Target, an archaeal AtuA-like ferredoxin-fold domain-containing protein: MREWPQPTTVGELAHARSGDKGDRVNIGVIATDEAAFERLGEQLTAARVAAHFEGLIDGDVTRYRLENIHAFNFVGTQALDGGGQVSLRYDTQGKTYAALLLACELPATTDH

Starting nanobody (VHH): EVQLVESGGRLVRTGGSLRLSCAASGFTRSPWFMGWFRQAPGKEREVVAAIIWKNDSTWHADFVKGRFTISRDNAKNTVYLQMNSLKPEDTAVYYCAAVGRGGGRRYTLYWGQGTQVTVSS

Predicted complex (target, then binder):
């Protein structure tokens, strides 16, 4: 079993970009190195992301793994309705999801 | 009606400090998050910092890490942005943003009117 003795945040392990179209959100997470990629693979599951965004993403969250660039892509449906009146040319709602995901906490683990 | 009211923006010298405040009213329950965005003339609005209300998790953009700190008032829907070591590049209109529920609707993204921060040499 892999041991992660210290808690951390996604932002300590990765950079993120996001965008949205309609009620879907796409969050790309690029690990800073191979060790970070391994920890994110273990701990940053679709289920954890769905729980993190409860209330903002009401639909399913699906994770895609991109081994060759040490990255993950999360797609969520039924995402935040920003009222449609925020300027789409700024795409500010989509950029917010990346920032919020980087704040997601990942717990320490313990050997068994 | 949901209202976000920013305050604290003004002219400061390079290297100076400034504290912005944002008070939220009209939410039917605590917001999901509150945060700060900024927009310089001719540039896209960009996220500066955010705080998730339920667990106080915070995030800061790389371009402000070590210089800006977001915080909140535990007793009310208010966030602060402490801005230290200010640079001319920090000159922008700073907007408070929040996601919350007003009047029983789904979570919605709300914006303040903005507060101008100007950093002179």
């Amino acid at each position: 079993m892999r041991e992660w003795p210290q808690p951390t945040t996604v932002g300590e392990l990765a950079h993120a970009r996001s965008g949205d179209k309609g009620d879907r959100v796409n969050i790309g997470v690029i690990a800073t190195d191979e060790a970070a990629f391994e920890r994110l693979g273990e701990q940053l599951t679709a289920a954890r992301v769905a729980a993190h965004f409860e209330g903002l993403i009401d639909g399913d969250v699906t994770r895609y793994r991109l081994e060759n660039i040490h990255a993950f892509n999360f797609v969520g449906t039924q995402a935040l309705d920003g009222g449609g009146q925020v300027s789409l040319r700024y795409d500010t709602q989509g950029k917010t999801y990346a920032a919020l995901l980087l704040a997601c906490e990942l717990p320490a683990t313990t050997d068994h | 009606e949901v209202q976000l009211v920013e305050s604290g923006g003004r002219l400061v010298r390079t290297g100076g400090s400034l504290r912005l405040s944002c008070a939220a009213s009209g939410f039917t329950r605590s917001p999901w998050f509150m945060g700060w965005f900024r927009q310089a003339p001719g540039k896209e609005r960009e996220v500066v910092a955010a705080i998730i209300w339920k667990n106080d998790s915070t995030w800061h953009a790389d371009f402000v890490k070590g210089r800006f700190t977001i915080s909140r008032d535990n007793a009310k829907n208010t966030v602060y942005l402490q801005m230290n070591s200010l640079k001319p590049e920090d000159t922008a209109v700073y907007y408070c943003a929040a996601v919350g529920r007003g009047g029983g609707r789904r979570y919605t993204l709300y914006w303040g009117q903005g507060t101008q921060v100007t950093v002179s040499s």

The site combined a largely hydrophobic helical surface of the target, including Phe53, Ala99, Leu100, Leu102 and Ala103, with a loop bearing Glu54, Gly55 and Leu56. The binder initially met it with Trp32 and Phe33 of CDR1, Ser57 and Trp59 of CDR2, and Val99 and Tyr107 of CDR3. Salt bridges joined binder Glu44 to target Lys95 and binder Arg106 to target Asp58. Numbering is sequential along each chain and follows no antibody scheme.

All structures and binding effects described here were computed, and none was measured experimentally.

## Candidate 1

Ile52Val + Arg106Glu was expected to reduce affinity greatly. In the starting binder, Ile52 of CDR2 only grazed the target, while Arg106 of CDR3 paired with target Asp58. The candidate could not be placed reliably. Glutamate may have repelled that aspartate, although the two replacements were not separated here. Both were discarded.

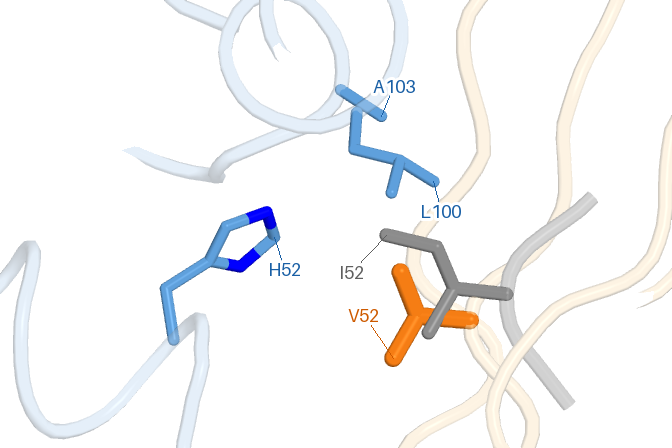
Binder Ile52Val is shown with the old side chain in gray, the new one in orange, and target His52, Leu100 and Ala103 in blue. Dashes in these pictures mark polar contacts in a single prediction; a bond that most other predictions lack is treated as absent in the text.

## Candidate 2

Phe33Gly + Val99Ile was expected to enhance affinity. Removing the CDR1 ring ended its contact with target Leu100, and Ile99 rested on target Leu56, where valine had touched both Leu56 and Leu80. Elsewhere, binder Lys54 gained a hydrogen bond to the backbone of target Ala51, and binder Val47 and Ser57 gained packing against target Lys95 and Glu105, respectively. The surfaces may have settled together better, but neither replacement could be credited alone. This became the best design so far.

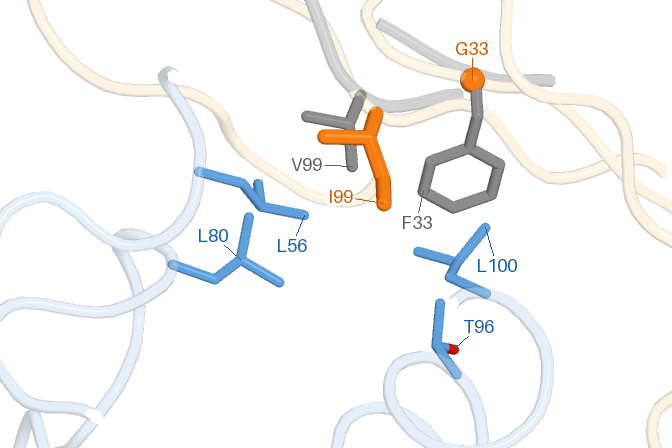
Binder Val99Ile and Phe33Gly are shown with target Leu56, Leu80, Thr96 and Leu100.

## Candidate 3

Lys54Arg + Trp59Phe, both in CDR2, left predicted affinity essentially unchanged. Phenylalanine covered target Ala99, Leu102 and Ala103 as tryptophan had, suggesting that a smaller ring could serve. Arg54 lay against target His52 and hydrogen-bonded to its backbone in place of that of Ala51. The pair was not retained.

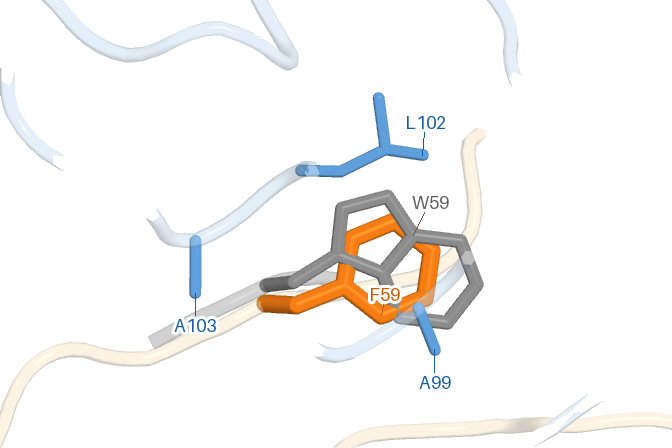
Binder Trp59Phe appears with target Ala99, Leu102 and Ala103.

## Candidate 4

Trp32Val was expected to reduce affinity sharply. The CDR1 tryptophan had lain against target Phe53, Leu56 and Leu100 while hydrogen-bonding to the Glu54 backbone. With valine, no dependable binding arrangement emerged. Its short side chain offers no hydrogen bond and probably could not span this patch, and Trp32 was kept.

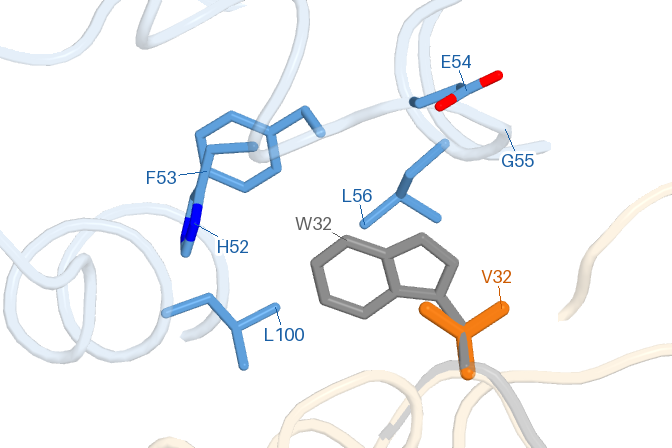
Binder Trp32Val is overlaid on the earlier design's pose, with target His52 through Leu56 and Leu100.

## Candidate 5

For Trp32Thr + Lys54Ile, a reduction in affinity was expected. The binder adopted a different pose, in which Thr32 kept only target Leu100 among the tryptophan's partners. Ile54 touched target Ala99, and the lysine's hydrogen bond to target Ala51 was gone. Loss of the large ring plausibly contributed, though the second replacement and the new pose complicated that reading. Neither was carried forward.

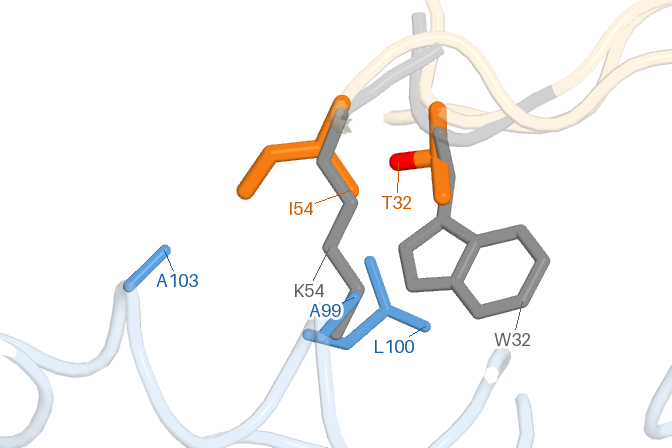
Binder Trp32Thr + Lys54Ile is shown with target Ala99, Leu100 and Ala103, the old binder overlaid on the new pose.

## Candidate 6

Trp32Met was expected to reduce affinity greatly and was set aside. The modelled complex was too uncertain to assign contacts. Methionine is long and hydrophobic, so the result suggested that the patch around target Phe53, Leu56 and Leu100 also called for a flat ring, a hydrogen-bond donor or both.

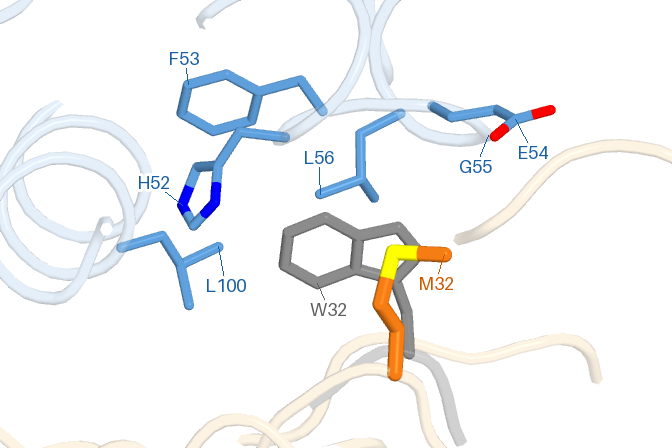
Binder Trp32Met is drawn with target His52 through Leu56 and Leu100.

## Candidate 7

Ile99Leu made no appreciable difference to expected affinity. Either isomer let this CDR3 position rest on target Leu56, so branching seemed to matter little. Binder Lys54 lost its hydrogen bond to target Ala51, and binder Arg106 its packing against target Asp81, without evident cost. Ile99 stayed.

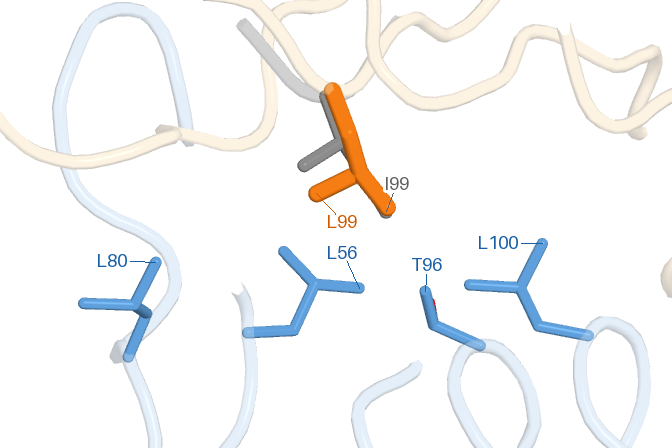
Binder Ile99Leu appears with target Leu56, Leu80, Thr96 and Leu100.

## Candidate 8

With Trp32Tyr + Leu109Phe, affinity was expected to remain about the same. Tyr32 kept target Leu56 and Leu100, lost Phe53, and hydrogen-bonded to the backbone of His52 instead of Glu54. In CDR3, Phe109 reached target Leu80 and Thr96 as well as the leucine's partner, Gln93. Binder Lys54 lost its bond to target Ala51. Tyrosine may have been an adequate substitute, or the broader packing of Phe109 may have offset a loss. The best design so far was unchanged.

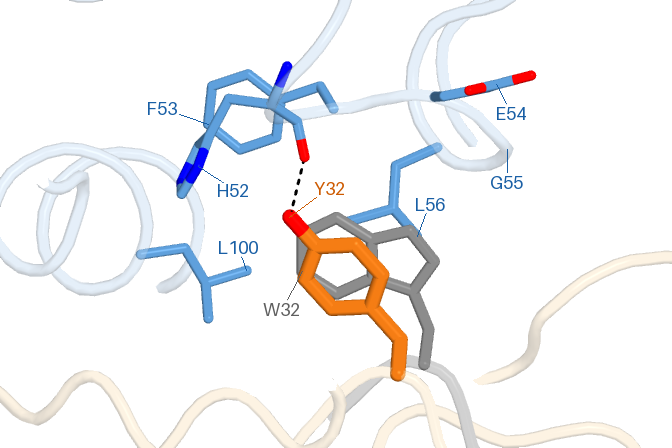
Binder Trp32Tyr is shown with target His52 through Leu56 and Leu100.

## Candidate 9

A large reduction in affinity was expected from Arg106Met. In the best design so far, this CDR3 arginine lay against target Asp81, whereas the methionine variant had no reliable placement. Methionine preserves much of the length but none of the charge, which implied a role for positive charge near the target's acidic loop residues. Arginine was retained.

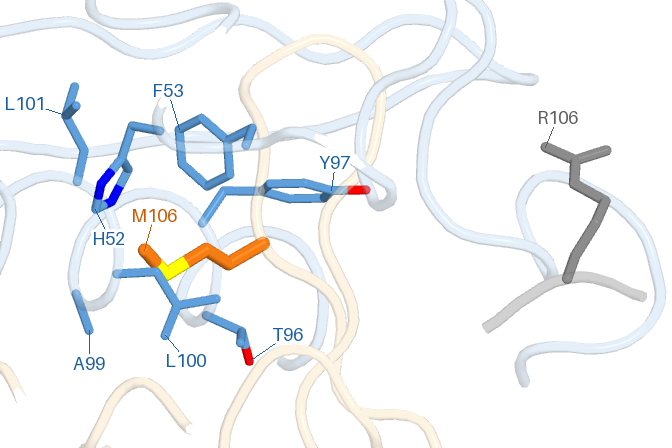
Binder Arg106Met is overlaid on the earlier design's pose, with target residues including His52, Phe53, Tyr97 and Leu100.

## Candidate 10

Ile99Asp was expected to reduce affinity and was not adopted. Aspartate still touched target Leu56, but holding a carboxylate against a hydrophobic side chain probably carried a desolvation cost. Binder Val47 also lost contact with target Lys95. A regained salt bridge between binder Arg106 and target Asp58 apparently did not compensate.

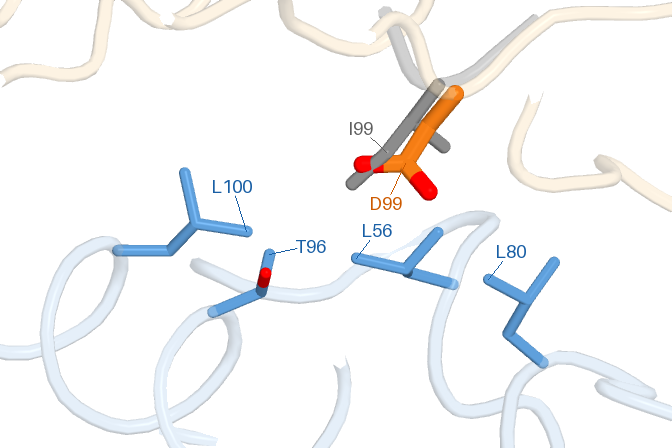
Binder Ile99Asp is drawn with target Leu56, Leu80, Thr96 and Leu100.

## Candidate 11

Arg106Tyr was expected to reduce affinity severely. The arginine that had met target Asp81 was removed, and no trustworthy pose remained. Bulk and a hydroxyl group seemed no better a substitute for the charge than methionine had been, so Arg106 again stayed.

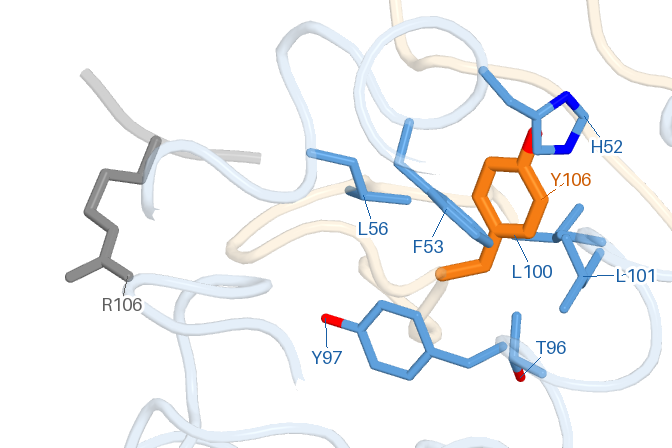
Binder Arg106Tyr is overlaid on the earlier design's pose, with target residues including Phe53, Leu56, Tyr97 and Leu100.

## Candidate 12

Ile52Val + Leu109Asn was expected to reduce affinity greatly. Binder Ile52 had rested on target Ala103 and binder Leu109 on target Gln93, but their replacements made only glancing contact. Framework Glu44 and Val47 lost target Lys95, and binder Arg106 lost target Asp81, although Ile99 gained target Thr96. A polar residue at position 109 may have loosened this side of the interface, but the pair alone could not establish that. The candidate was dropped.

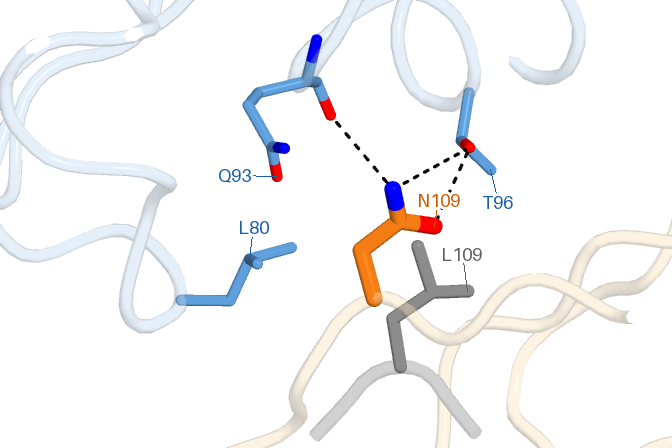
Binder Leu109Asn appears with target Leu80, Gln93 and Thr96.

## Candidate 13

Expected affinity held steady with Lys54Arg + Thr58Ala in CDR2. Arginine moved the hydrogen bond from the backbone of target Ala51 to that of His52, apparently an even exchange. Binder position 58 scarcely reached target Ala103 with either side chain. Neither replacement was kept.

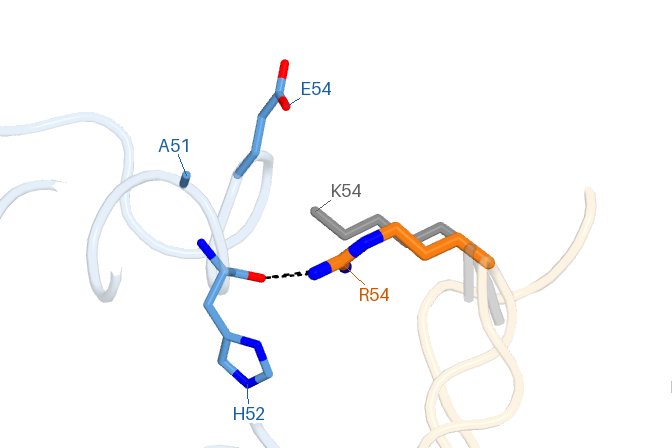
Binder Lys54Arg is shown with target Ala51, His52 and Glu54.

## Candidate 14

Tyr107Val was expected to enhance affinity. The smaller CDR3 residue gave up target Gly55 but kept Leu56 and a backbone-to-backbone hydrogen bond with Asp81. Binder Trp32 now reached target Gly55, binder Ile99 met target Tyr97, and binder Arg101 formed a salt bridge with target Asp58. Removing the ring may have made room for these neighbours. The candidate became the best design so far.

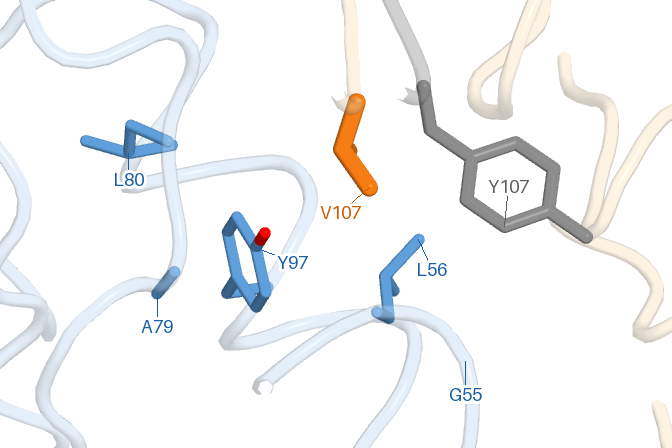
Binder Tyr107Val is drawn with target Gly55, Leu56, Ala79, Leu80 and Tyr97.

## Candidate 15

On its own, Ile52Val was expected to enhance affinity, and it was carried forward. Isoleucine had packed against target Ala103, whereas valine only brushed target His52, Leu100 and Ala103, so the contacts did not explain the gain. The result pointed to Arg106Glu and Leu109Asn as the likelier liabilities in candidates 1 and 12, although those had different backgrounds.

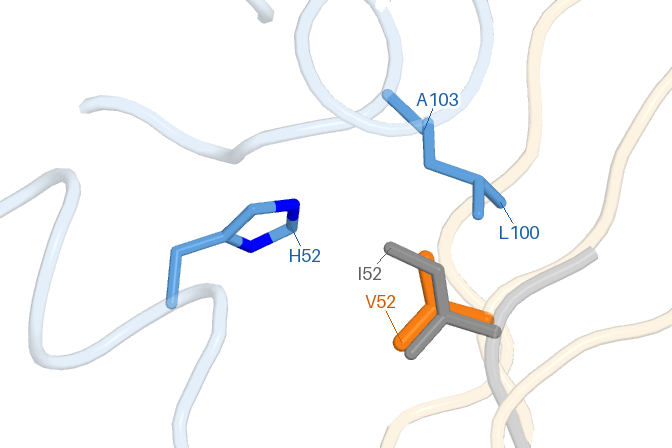
Binder Ile52Val appears with target His52, Leu100 and Ala103.

## Candidate 16

Trp32Tyr + Leu109Glu was expected to reduce affinity greatly and was rejected. The pose shifted, and Tyr32 kept only target Gly55 and Leu56, hydrogen-bonding to the Gly55 backbone. Glu109 exchanged the leucine's packing on target Thr92 and Gln93 for packing and hydrogen bonds within the stretch from Gly94 to Thr96. Other contacts formed, including binder Phe37 with target Lys95, but binder Lys54 and Ser57 lost target His52 and Ala103, respectively. Because Tyr32 had been tolerated alongside Phe109, glutamate was the likelier cause, though it was not tested alone.

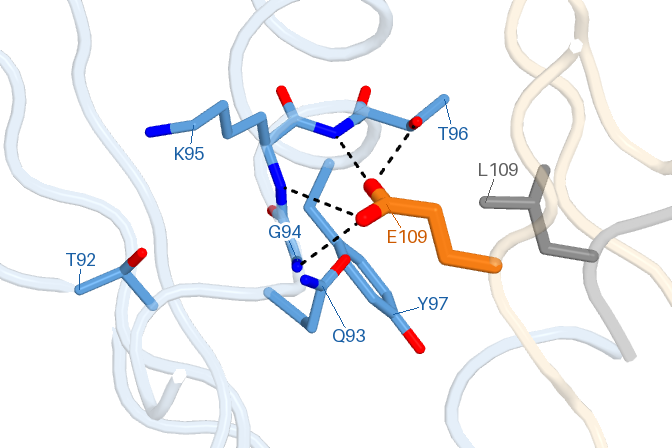
Binder Leu109Glu is shown with target Thr92 through Tyr97.

## The resulting design

Candidate 15 was the best overall. It carried Phe33Gly + Ile52Val + Val99Ile + Tyr107Val, had a confidently modelled interface, and was expected to have much higher affinity than the starting nanobody.

Final sequence: EVQLVESGGRLVRTGGSLRLSCAASGFTRSPWGMGWFRQAPGKEREVVAAIVWKNDSTWHADFVKGRFTISRDNAKNTVYLQMNSLKPEDTAVYYCAAIGRGGGRRVTLYWGQGTQVTVSS

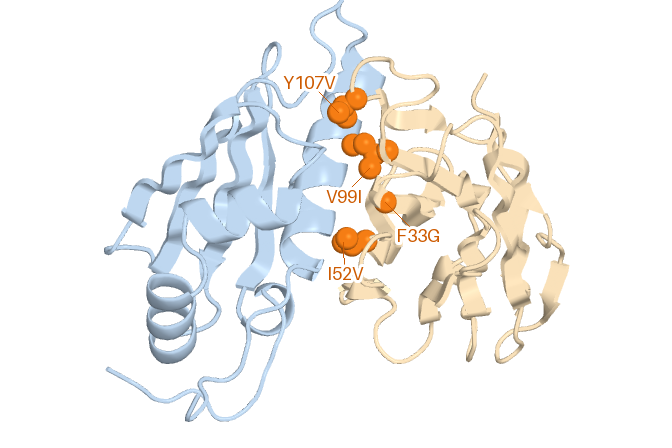
The whole final complex is shown with the target in pale blue, the binder in pale orange and the side chains that differ from the start as orange spheres.

## What the predictions favored

The predictions favored a large, hydrogen-bonding aromatic at binder position 32, most dependably tryptophan, over target Phe53, Leu56 and Leu100. Beside target Leu56 they favored aliphatic residues: isoleucine or leucine at binder position 99 and valine at 107. Arginine was preferred at 106, where it finally formed a salt bridge with target Asp81, and a hydrophobic residue at 109, near target Gln93. An aromatic at binder position 59 covered target Ala99, Leu102 and Ala103. Smaller residues suited binder positions 52 and 33, although Gly33 was never tested alone. Binder Glu44, Lys65 and Arg101 supplied further salt bridges to target Lys95, Glu12 and Asp58, respectively, but were not varied.

The predictions argued against non-aromatic residues at binder position 32, aspartate at 99 and loss of the positive charge at 106. On the evidence of paired replacements, they also disfavored polar or acidic side chains at 109.